Scientist: The target is small ribosomal subunit protein uS5 from Legionella pneumophila: MSFDELPKSDGYQEKLVSVTRTAKVVKGGRVFGFAVLVVVGDGKGKVGFGRGKAREVPIAIQKAMDQAKKNMVYIPLSGTTIFHEITWNYGASKVFMKPASEGTGIIAGGAMRAVLEVLGVQNILAKSIGSTNPSNIVRATIGALTHIGTPDYVAAKRGKTVEEVMAG

The starting minibinder is: DIDGYEVLYFSGIRLDKDGNPIIIVIFYNERLGISIELIFQINGKKFRLVDMKVRGENEIDPMTVLKIVRRAHELVREYLRRQ

This is the structural model for those sequences.
Amino acid sequence: MSFDELPKSDGYQEKLVSVTRTAKVVKGGRVFGFAVLVVVGDGKGKVGFGRGKAREVPIAIQKAMDQAKKNMVYIPLSGTTIFHEITWNYGASKVFMKPASEGTGIIAGGAMRAVLEVLGVQNILAKSIGSTNPSNIVRATIGALTHIGTPDYVAAKRGKTVEEVMAG
Amino acid sequence: DIDGYEVLYFSGIRLDKDGNPIIIVIFYNERLGISIELIFQINGKKFRLVDMKVRGENEIDPMTVLKIVRRAHELVREYLRRQ
């Protein structure tokens, strides 16, 4: 294992969300390590997250990135933002996201911002409420994003045209 | 400089609160307002990264963190070689 063999950029954007020192009690004392949480996305609607644990930070990061890339989902976007506002829960975390106009930027706390940046959102208001656990916030954010309805889906469900849904 | 991060502080050998010899290295990115503190446990010429603390409002590219960790190891190794 070598620091020099960490992956080159492969068109994905990556963000480190948290690094935490870990300790295990084993025969003969304690073993220290690191737990890492990353988010990965293509900037075009694909996003994933991963966790890794290792005695060395670079290895923990590589494990987390590998996991994130294997478990990506696609989120339909409305240009540089999301289609409609949503509130979503995961564990003790609640997230709220609202579309925003061009020029607004990403207004979000750290863990939510990381997800939205790698996903390719450029204009959004997002807020986390309750638990500050980064893993729960990431899961809640992605959970919310996967439940946003597209205009086509909404139109089909309501028996309307896409034009009628987008006008209202 | 590594992706806008510079060494802000290098402690040399210090004792932590338990009397263990450590070296603290802090990297800082002024534009992003992010600091990365790395704490190495020292045993003669050998050393090991035992803690890392990231502070700031913006998120960090994990590839940048890997470069910083590598650079911090180089700095500690060179320091200990000269001692």
């Amino acid at each position: 294992m070598s620091f020099d063999e960490l992956p080159k950029s492969d068109g994905y954007q990556e963000k480190l969300v948290s690094v935490t020192r870990t300790a295990k009690v084993v025969k003969g004392g304690r073993v220290f390590g690191f737990a890492v949480l990353v988010v990965v996305g293509d900037g075009k609607g694909k996003v994933g997250f991963g966790r890794g644990k290792a005695r060395e930070v670079p290895i923990a990061i590589q494990k987390a990135m590998d996991q994130a890339k294997k478990n990506m989902v696609y989120i339909p976007l409305s240009g540089t933002t999301i289609f409609h506002e949503i509130t979503w829960n995961y564990g003790a975390s609640k997230v709220f996201m609202k579309p925003a106009s061009e020029g607004t930027g990403i207004i979000a706390g750290g863990a939510m911002r990381a997800v939205l940046e790698v996903l390719g959102v450029q204009n959004i208001l997002a807020k986390s409420i309750g638990s500050t656990n980064p893993s729960n916030i990431v899961r809640a954010t992605i959970g919310a994003l996967t439940h946003i309805g597209t205009p086509d889906y909404v139109a089909a469900k309501r028996g309307k045209t896409v034009e009628e849904v987008m006008a209202g | 400089d590594i992706d806008g991060y510079e060494v802000l502080y290098f402690s040399g050998i210090r004792l932590d609160k338990d009397g263990n010899p450590i070296i603290i290295v802090i990297f800082y990115n002024e534009r992003l307002g992010i600091s990365i503190e790395l704490i190495f446990q020292i045993n003669g010429k050998k050393f090991r990264l035992v803690d890392m603390k990231v502070r700031g409002e913006n998120e960090i590219d994990p590839m940048t963190v890997l470069k910083i960790v590598r650079r911090a190891h180089e700095l500690v190794r060179e320091y200990l070689r000269r001692q």

Colleague: All structures and binding effects here are computed estimates, with no experimental test behind them.

Scientist: The first swap is D51P, in the binder's fifth strand. The start has no reliable pose, so Asp51's contacts are unknown. Is binding tightened or loosened?

Colleague: Loosened, by the look of the prediction, and the pose stays uncertain. Proline often disrupts strands, which may apply here. The start remains the incumbent.

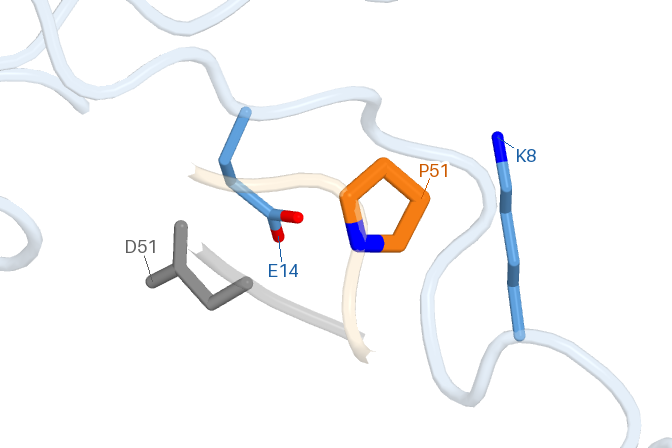
D51P near target Lys8 and Glu14, with the old binder overlaid on the new pose, the old side chain gray, the new orange and target residues blue. Here and below, any dashes link polar atoms that lie close in one sampled model; a bond that most other predictions lack is treated as absent in the text.

Scientist: V65I changes the binder's first helix, where Val65's partners are also unknown. Is this variant worse at binding than the incumbent?

Colleague: Yes, it's predicted to be worse. With no trustworthy pose, contacts can't say why.

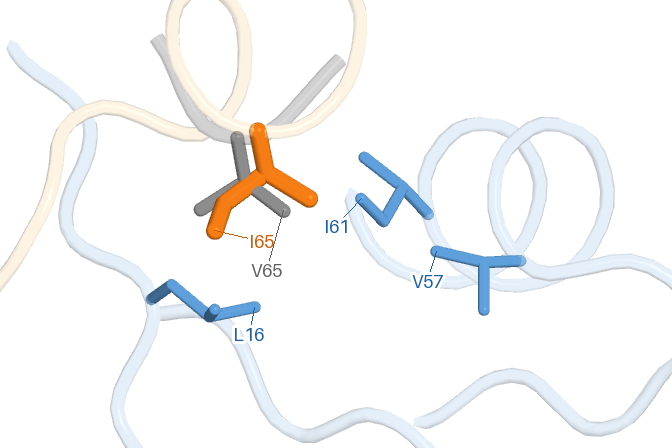
V65I with target Leu16, Val57 and Ile61.

Scientist: P62V replaces an equally unplaced proline in that helix. Does it bind more tightly?

Colleague: Yes, far more tightly in the model, and it becomes the incumbent. Val62 forms a backbone-to-backbone hydrogen bond with target Glu14 and nestles against Glu14, Lys15, Val38 and Met65. Proline lacks an amide hydrogen, so replacing it plausibly permits that bond.

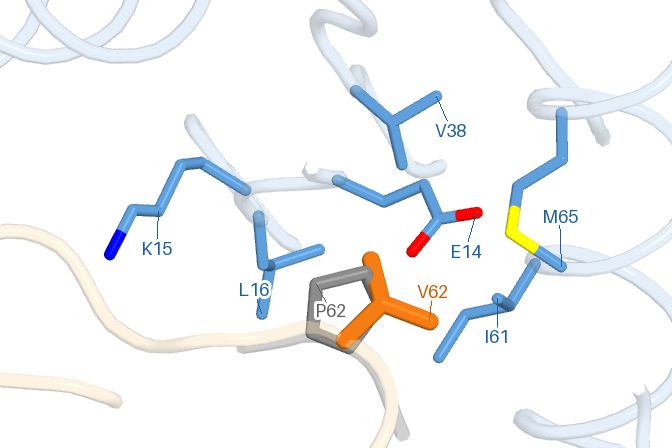
P62V with target Glu14, Lys15, Leu16, Val38, Ile61 and Met65.

Scientist: R48W+V62Y replaces that valine and binder Arg48, which sits near the like-charged target Arg55. Would this variant lose grip?

Colleague: Yes, its predicted grip loosens greatly, and no dependable pose remains. Tyrosine may be too bulky for the valine's niche, but either swap could be responsible.

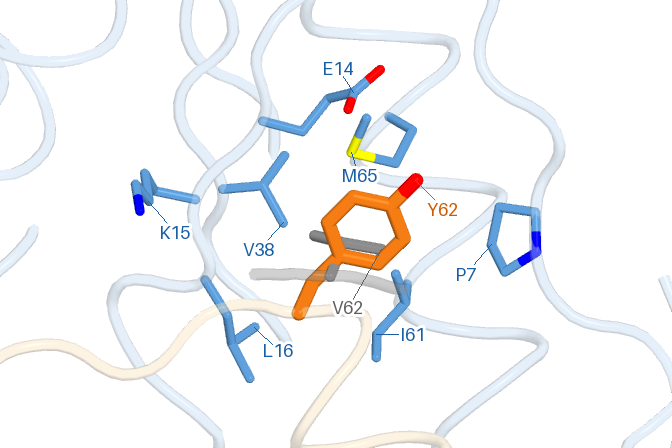
V62Y with target Pro7, Glu14, Lys15, Leu16, Val38, Ile61 and Met65.

Scientist: Leu49, in the binder's fifth strand, rests against target Phe34. Is binding better after L49R, or not?

Colleague: It's predicted to be far worse, and the binder can't be placed reliably. A charged side chain probably suits that aromatic surface poorly.

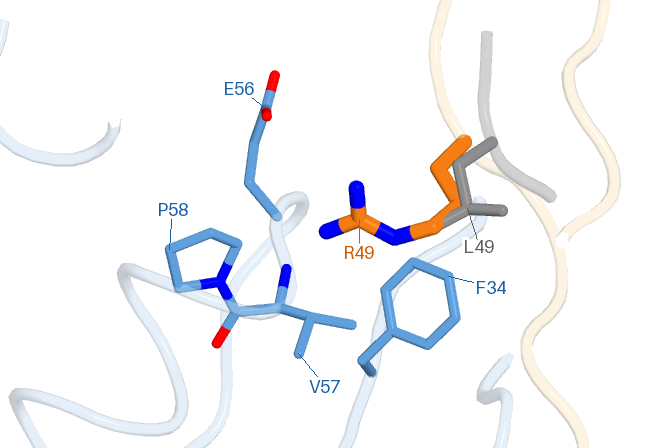
L49R with target Phe34, Glu56, Val57 and Pro58.

Scientist: Binder loop residue Ile60 leans on target Leu16, and their backbones share a hydrogen bond. Does I60P tighten or loosen binding?

Colleague: It tightens it, going by the model, and is carried forward. Pro60 keeps the bond but not the packing. Binder Leu49 gains target Val57 and binder Val62 gains Leu16, while binder Glu59 stops packing against Lys15. Proline may stiffen the loop in a useful shape.

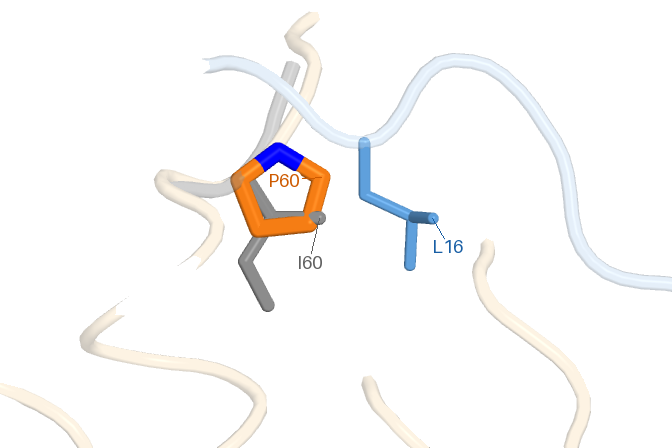
I60P with target Leu16.

Scientist: P60I+H73K reverts that backbone-bonded proline and changes the binder's helical His73, which has no stable target partner. Is it worse than the incumbent?

Colleague: Yes, far worse, as computed. Ile60 keeps the bond and packs against target Leu16 again, and Lys73 forms a salt bridge with target Glu56. Losing proline likely explains part of the drop; the added contacts don't explain the rest.

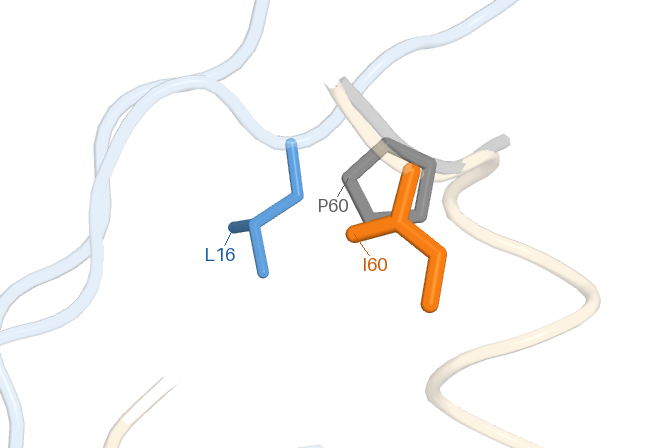
P60I with target Leu16.

Scientist: D51E+H73K pairs that histidine swap with a change to binder Asp51, now lying against target Arg21. Does it bind more tightly?

Colleague: No, less tightly, by prediction. Glu51 keeps the packing and adds a salt bridge to target Arg21, while Lys73 finds no lasting partner. The contacts don't account for the loss, and neither swap is isolated.

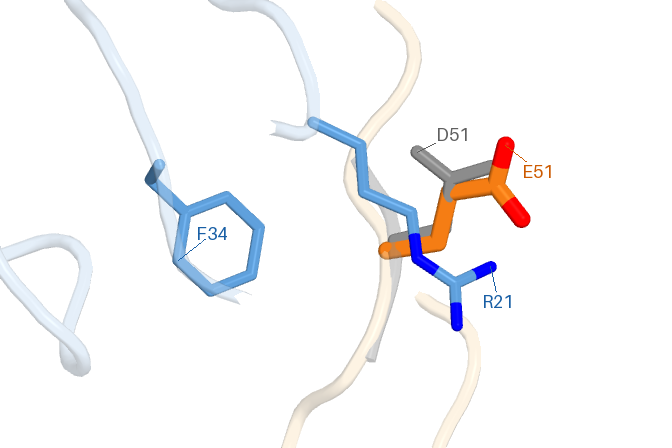
D51E with target Arg21 and Phe34.

Scientist: Binder Glu57 hydrogen-bonds through its backbone to target Arg113, and binder Val65 touches target Leu16. If E57W+V65Q were made, would it lose grip?

Colleague: Yes, it's expected to loosen sharply, with no credible pose. Polar glutamine beside leucine could be costly, as could a bulky tryptophan in the loop.

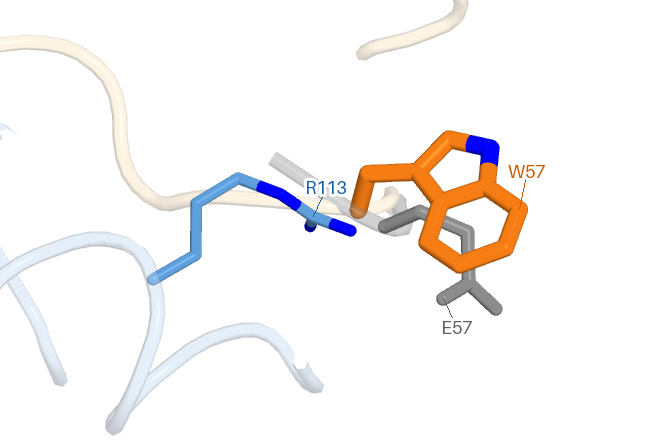
E57W near target Arg113, with the variant overlaid on the earlier design's pose.

Scientist: Binder loop residue Asn58 only grazes target Arg113. Is binding better after N58L?

Colleague: Not better; essentially unchanged in the model. Leu58 packs against that arginine, apparently to little benefit, so the incumbent stays.

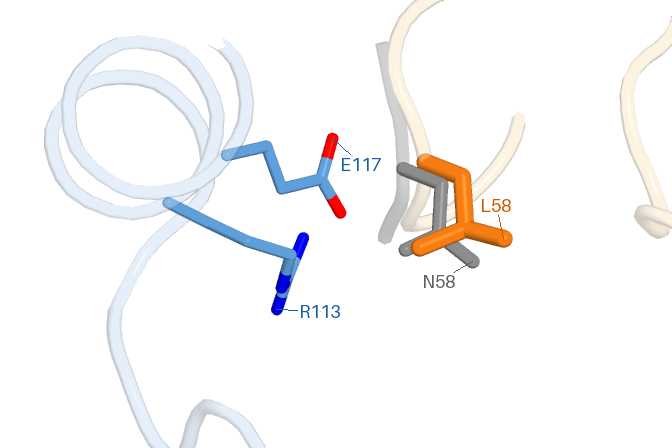
N58L with target Arg113 and Glu117.

Scientist: E57Q removes the charge from binder Glu57, whose backbone bonds to target Arg113. Is binding tightened or loosened?

Colleague: Seemingly neither, according to the prediction, so it isn't kept. Gln57 loses that bond and just brushes target Gly110, suggesting that neither bond nor charge matters much.

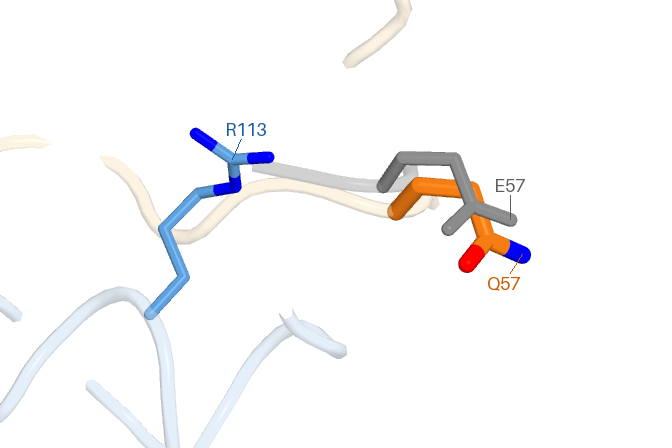
E57Q with target Arg113.

Scientist: L66M+H73L alters the binder's helix, where Leu66 meets target Pro7, Pro58 and Ile61, and His73 has no regular contact. Is this variant worse?

Colleague: Yes, modelled binding is worse. Met66 retains target Pro58 and Ile61 but loses Pro7, and Leu73 stays unengaged. Branched leucine may fit position 66 better, though this step can't separate the swaps.

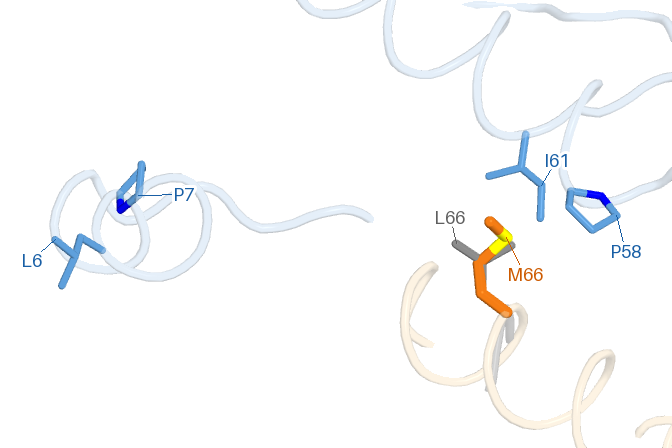
L66M with target Leu6, Pro7, Pro58 and Ile61.

Scientist: D51V puts valine where the binder's aspartate meets target Arg21. Does it bind more tightly than the incumbent?

Colleague: No, less tightly, the model suggests. Val51 still touches the arginine, so perhaps the negative charge is missed. Charge is no guarantee, though, since the variant containing Glu51 also falls short.

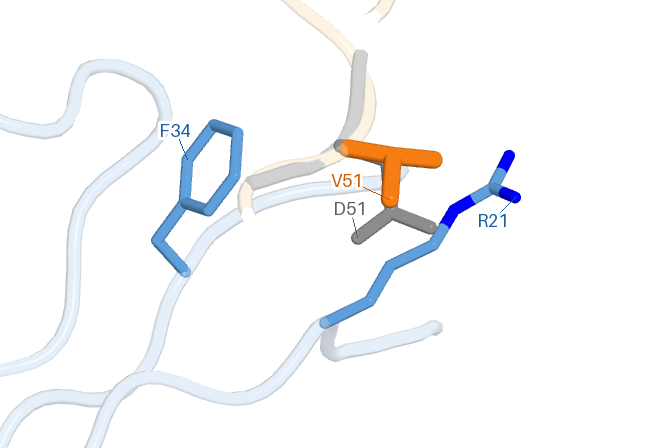
D51V with target Arg21 and Phe34.

Scientist: In the binder's loop, Asn58 skims target Arg113, and Glu59 presses against target Leu16, Val17, Gly110 and Ala114. Would N58L+E59A lose grip?

Colleague: No, its predicted grip tightens, making it the incumbent. Leu58 rests on target Arg113, Ala59 lightly touches target Lys15, Leu16, Val17 and Ala114, and binder Leu49 loses target Val57. Since N58L alone is neutral, E59A seems to matter, alone or with it, perhaps by removing a charge from a largely nonpolar patch.

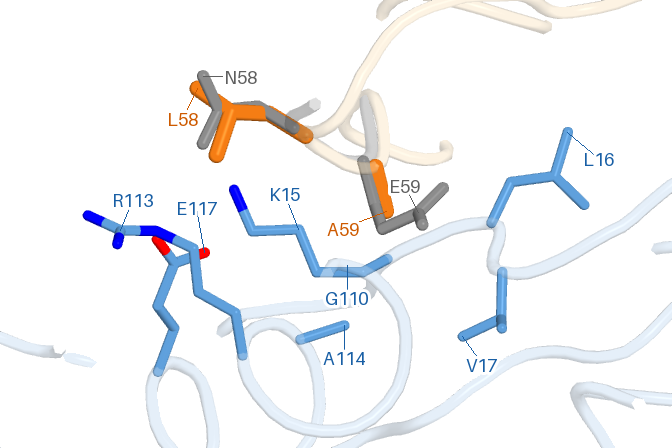
N58L+E59A with target Lys15, Leu16, Val17, Gly110, Arg113, Ala114 and Glu117.

Scientist: Binder Leu49 still sits on target Phe34, and binder Pro60 bonds to target Leu16's backbone. Is binding better after L49E+P60R, or not?

Colleague: It's computed to be much worse. Both contacts persist, and Glu49 adds a hydrogen bond to target Val57's backbone. Other gains include a salt bridge from binder Asp51 to target Arg21, though binder Leu58 loses its packing on Arg113. Charge beside the aromatic ring, a floppier loop, or both may outweigh the gains.

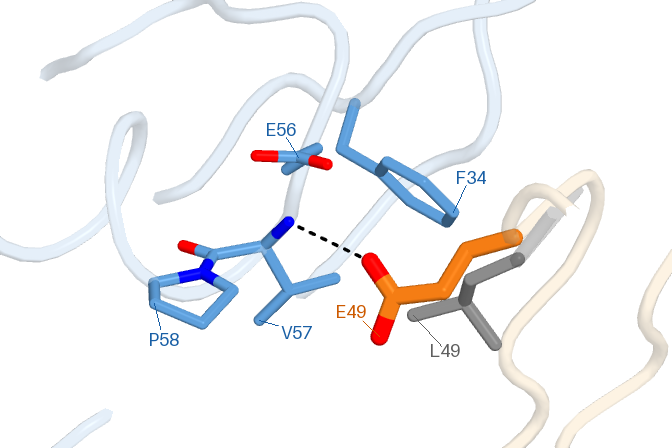
L49E with target Phe34, Glu56, Val57 and Pro58.

Scientist: Binder Glu57 now just grazes target Gly110, while binder Val62 bonds to target Glu14 and contacts it along with Lys15, Leu16, Val38 and Met65. With E57D+V62A, is binding tightened or loosened?

Colleague: Neither, as predicted, so the incumbent stands. Asp57 grazes the same glycine, and Ala62 keeps only the bond and packing with target Glu14. Binder Leu49 trades target Phe34 for Val57, binder Val50's backbone bonds to Arg21, and binder Val65 reaches Ile61. These shifts may compensate, or position 62's backbone may matter more than its side chain.

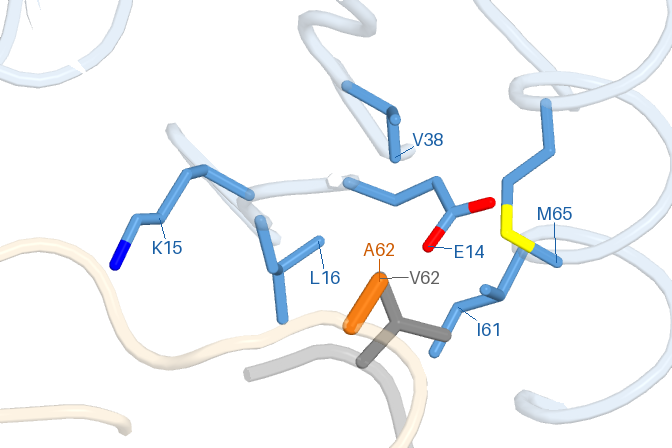
V62A with target Glu14, Lys15, Leu16, Val38, Ile61 and Met65.

Scientist: Binder loop residue Asp61 has a salt bridge with target Lys15. Is the D61E variant worse at binding?

Colleague: No, the predictions are comparable, and the swap isn't kept. Glu61 only brushes target Glu14 and Lys15, so the bridge appears dispensable.

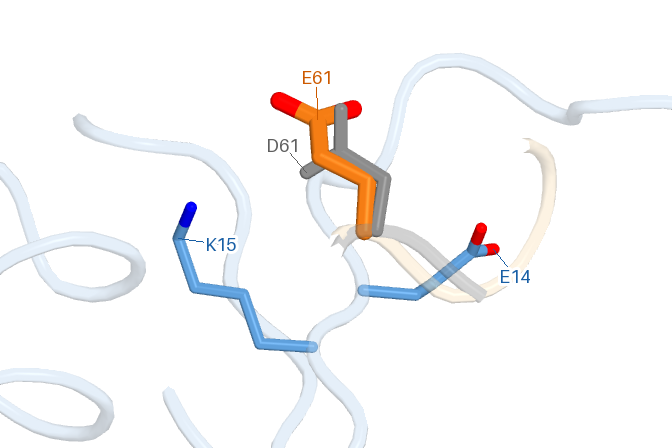
D61E with target Glu14 and Lys15.

Scientist: Which design is best overall?

Colleague: The one carrying N58L+E59A+I60P+P62V, which has a confidently modelled interface and is predicted to bind far better than the start: DIDGYEVLYFSGIRLDKDGNPIIIVIFYNERLGISIELIFQINGKKFRLVDMKVRGELAPDVMTVLKIVRRAHELVREYLRRQ

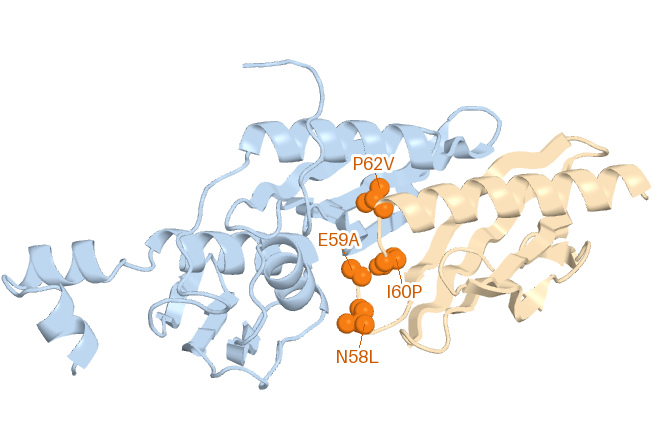
The final complex, with the target pale blue, the binder pale orange and side chains that differ from the start as orange spheres.

Scientist: What does this target want from a binder?

Colleague: The predictions favor backbone pairing with the target's strand, from binder position 60 to Leu16 and from 62 to Glu14. That goes with proline at 60 and a compact residue other than proline at 62: valine, or apparently alanine. Nearby, they favor alanine at 59 alongside leucine at 58.

Nonpolar side chains supply much of the rest. Binder Leu49 meets target Phe34, Met52 meets target Val19 and Val57, Val65 meets target Leu16, and Leu66 meets target Pro58 and Ile61, although Met52 is never varied. Aspartate is preferred at 51, against target Arg21, while 57 and 61 tolerate conservative swaps.

The models argue against charge at 49 and, less certainly because the swaps come paired, against bulky aromatics at 48, 57 or 62, glutamine at 65 and methionine at 66. An extra salt bridge is no assurance of tighter predicted binding.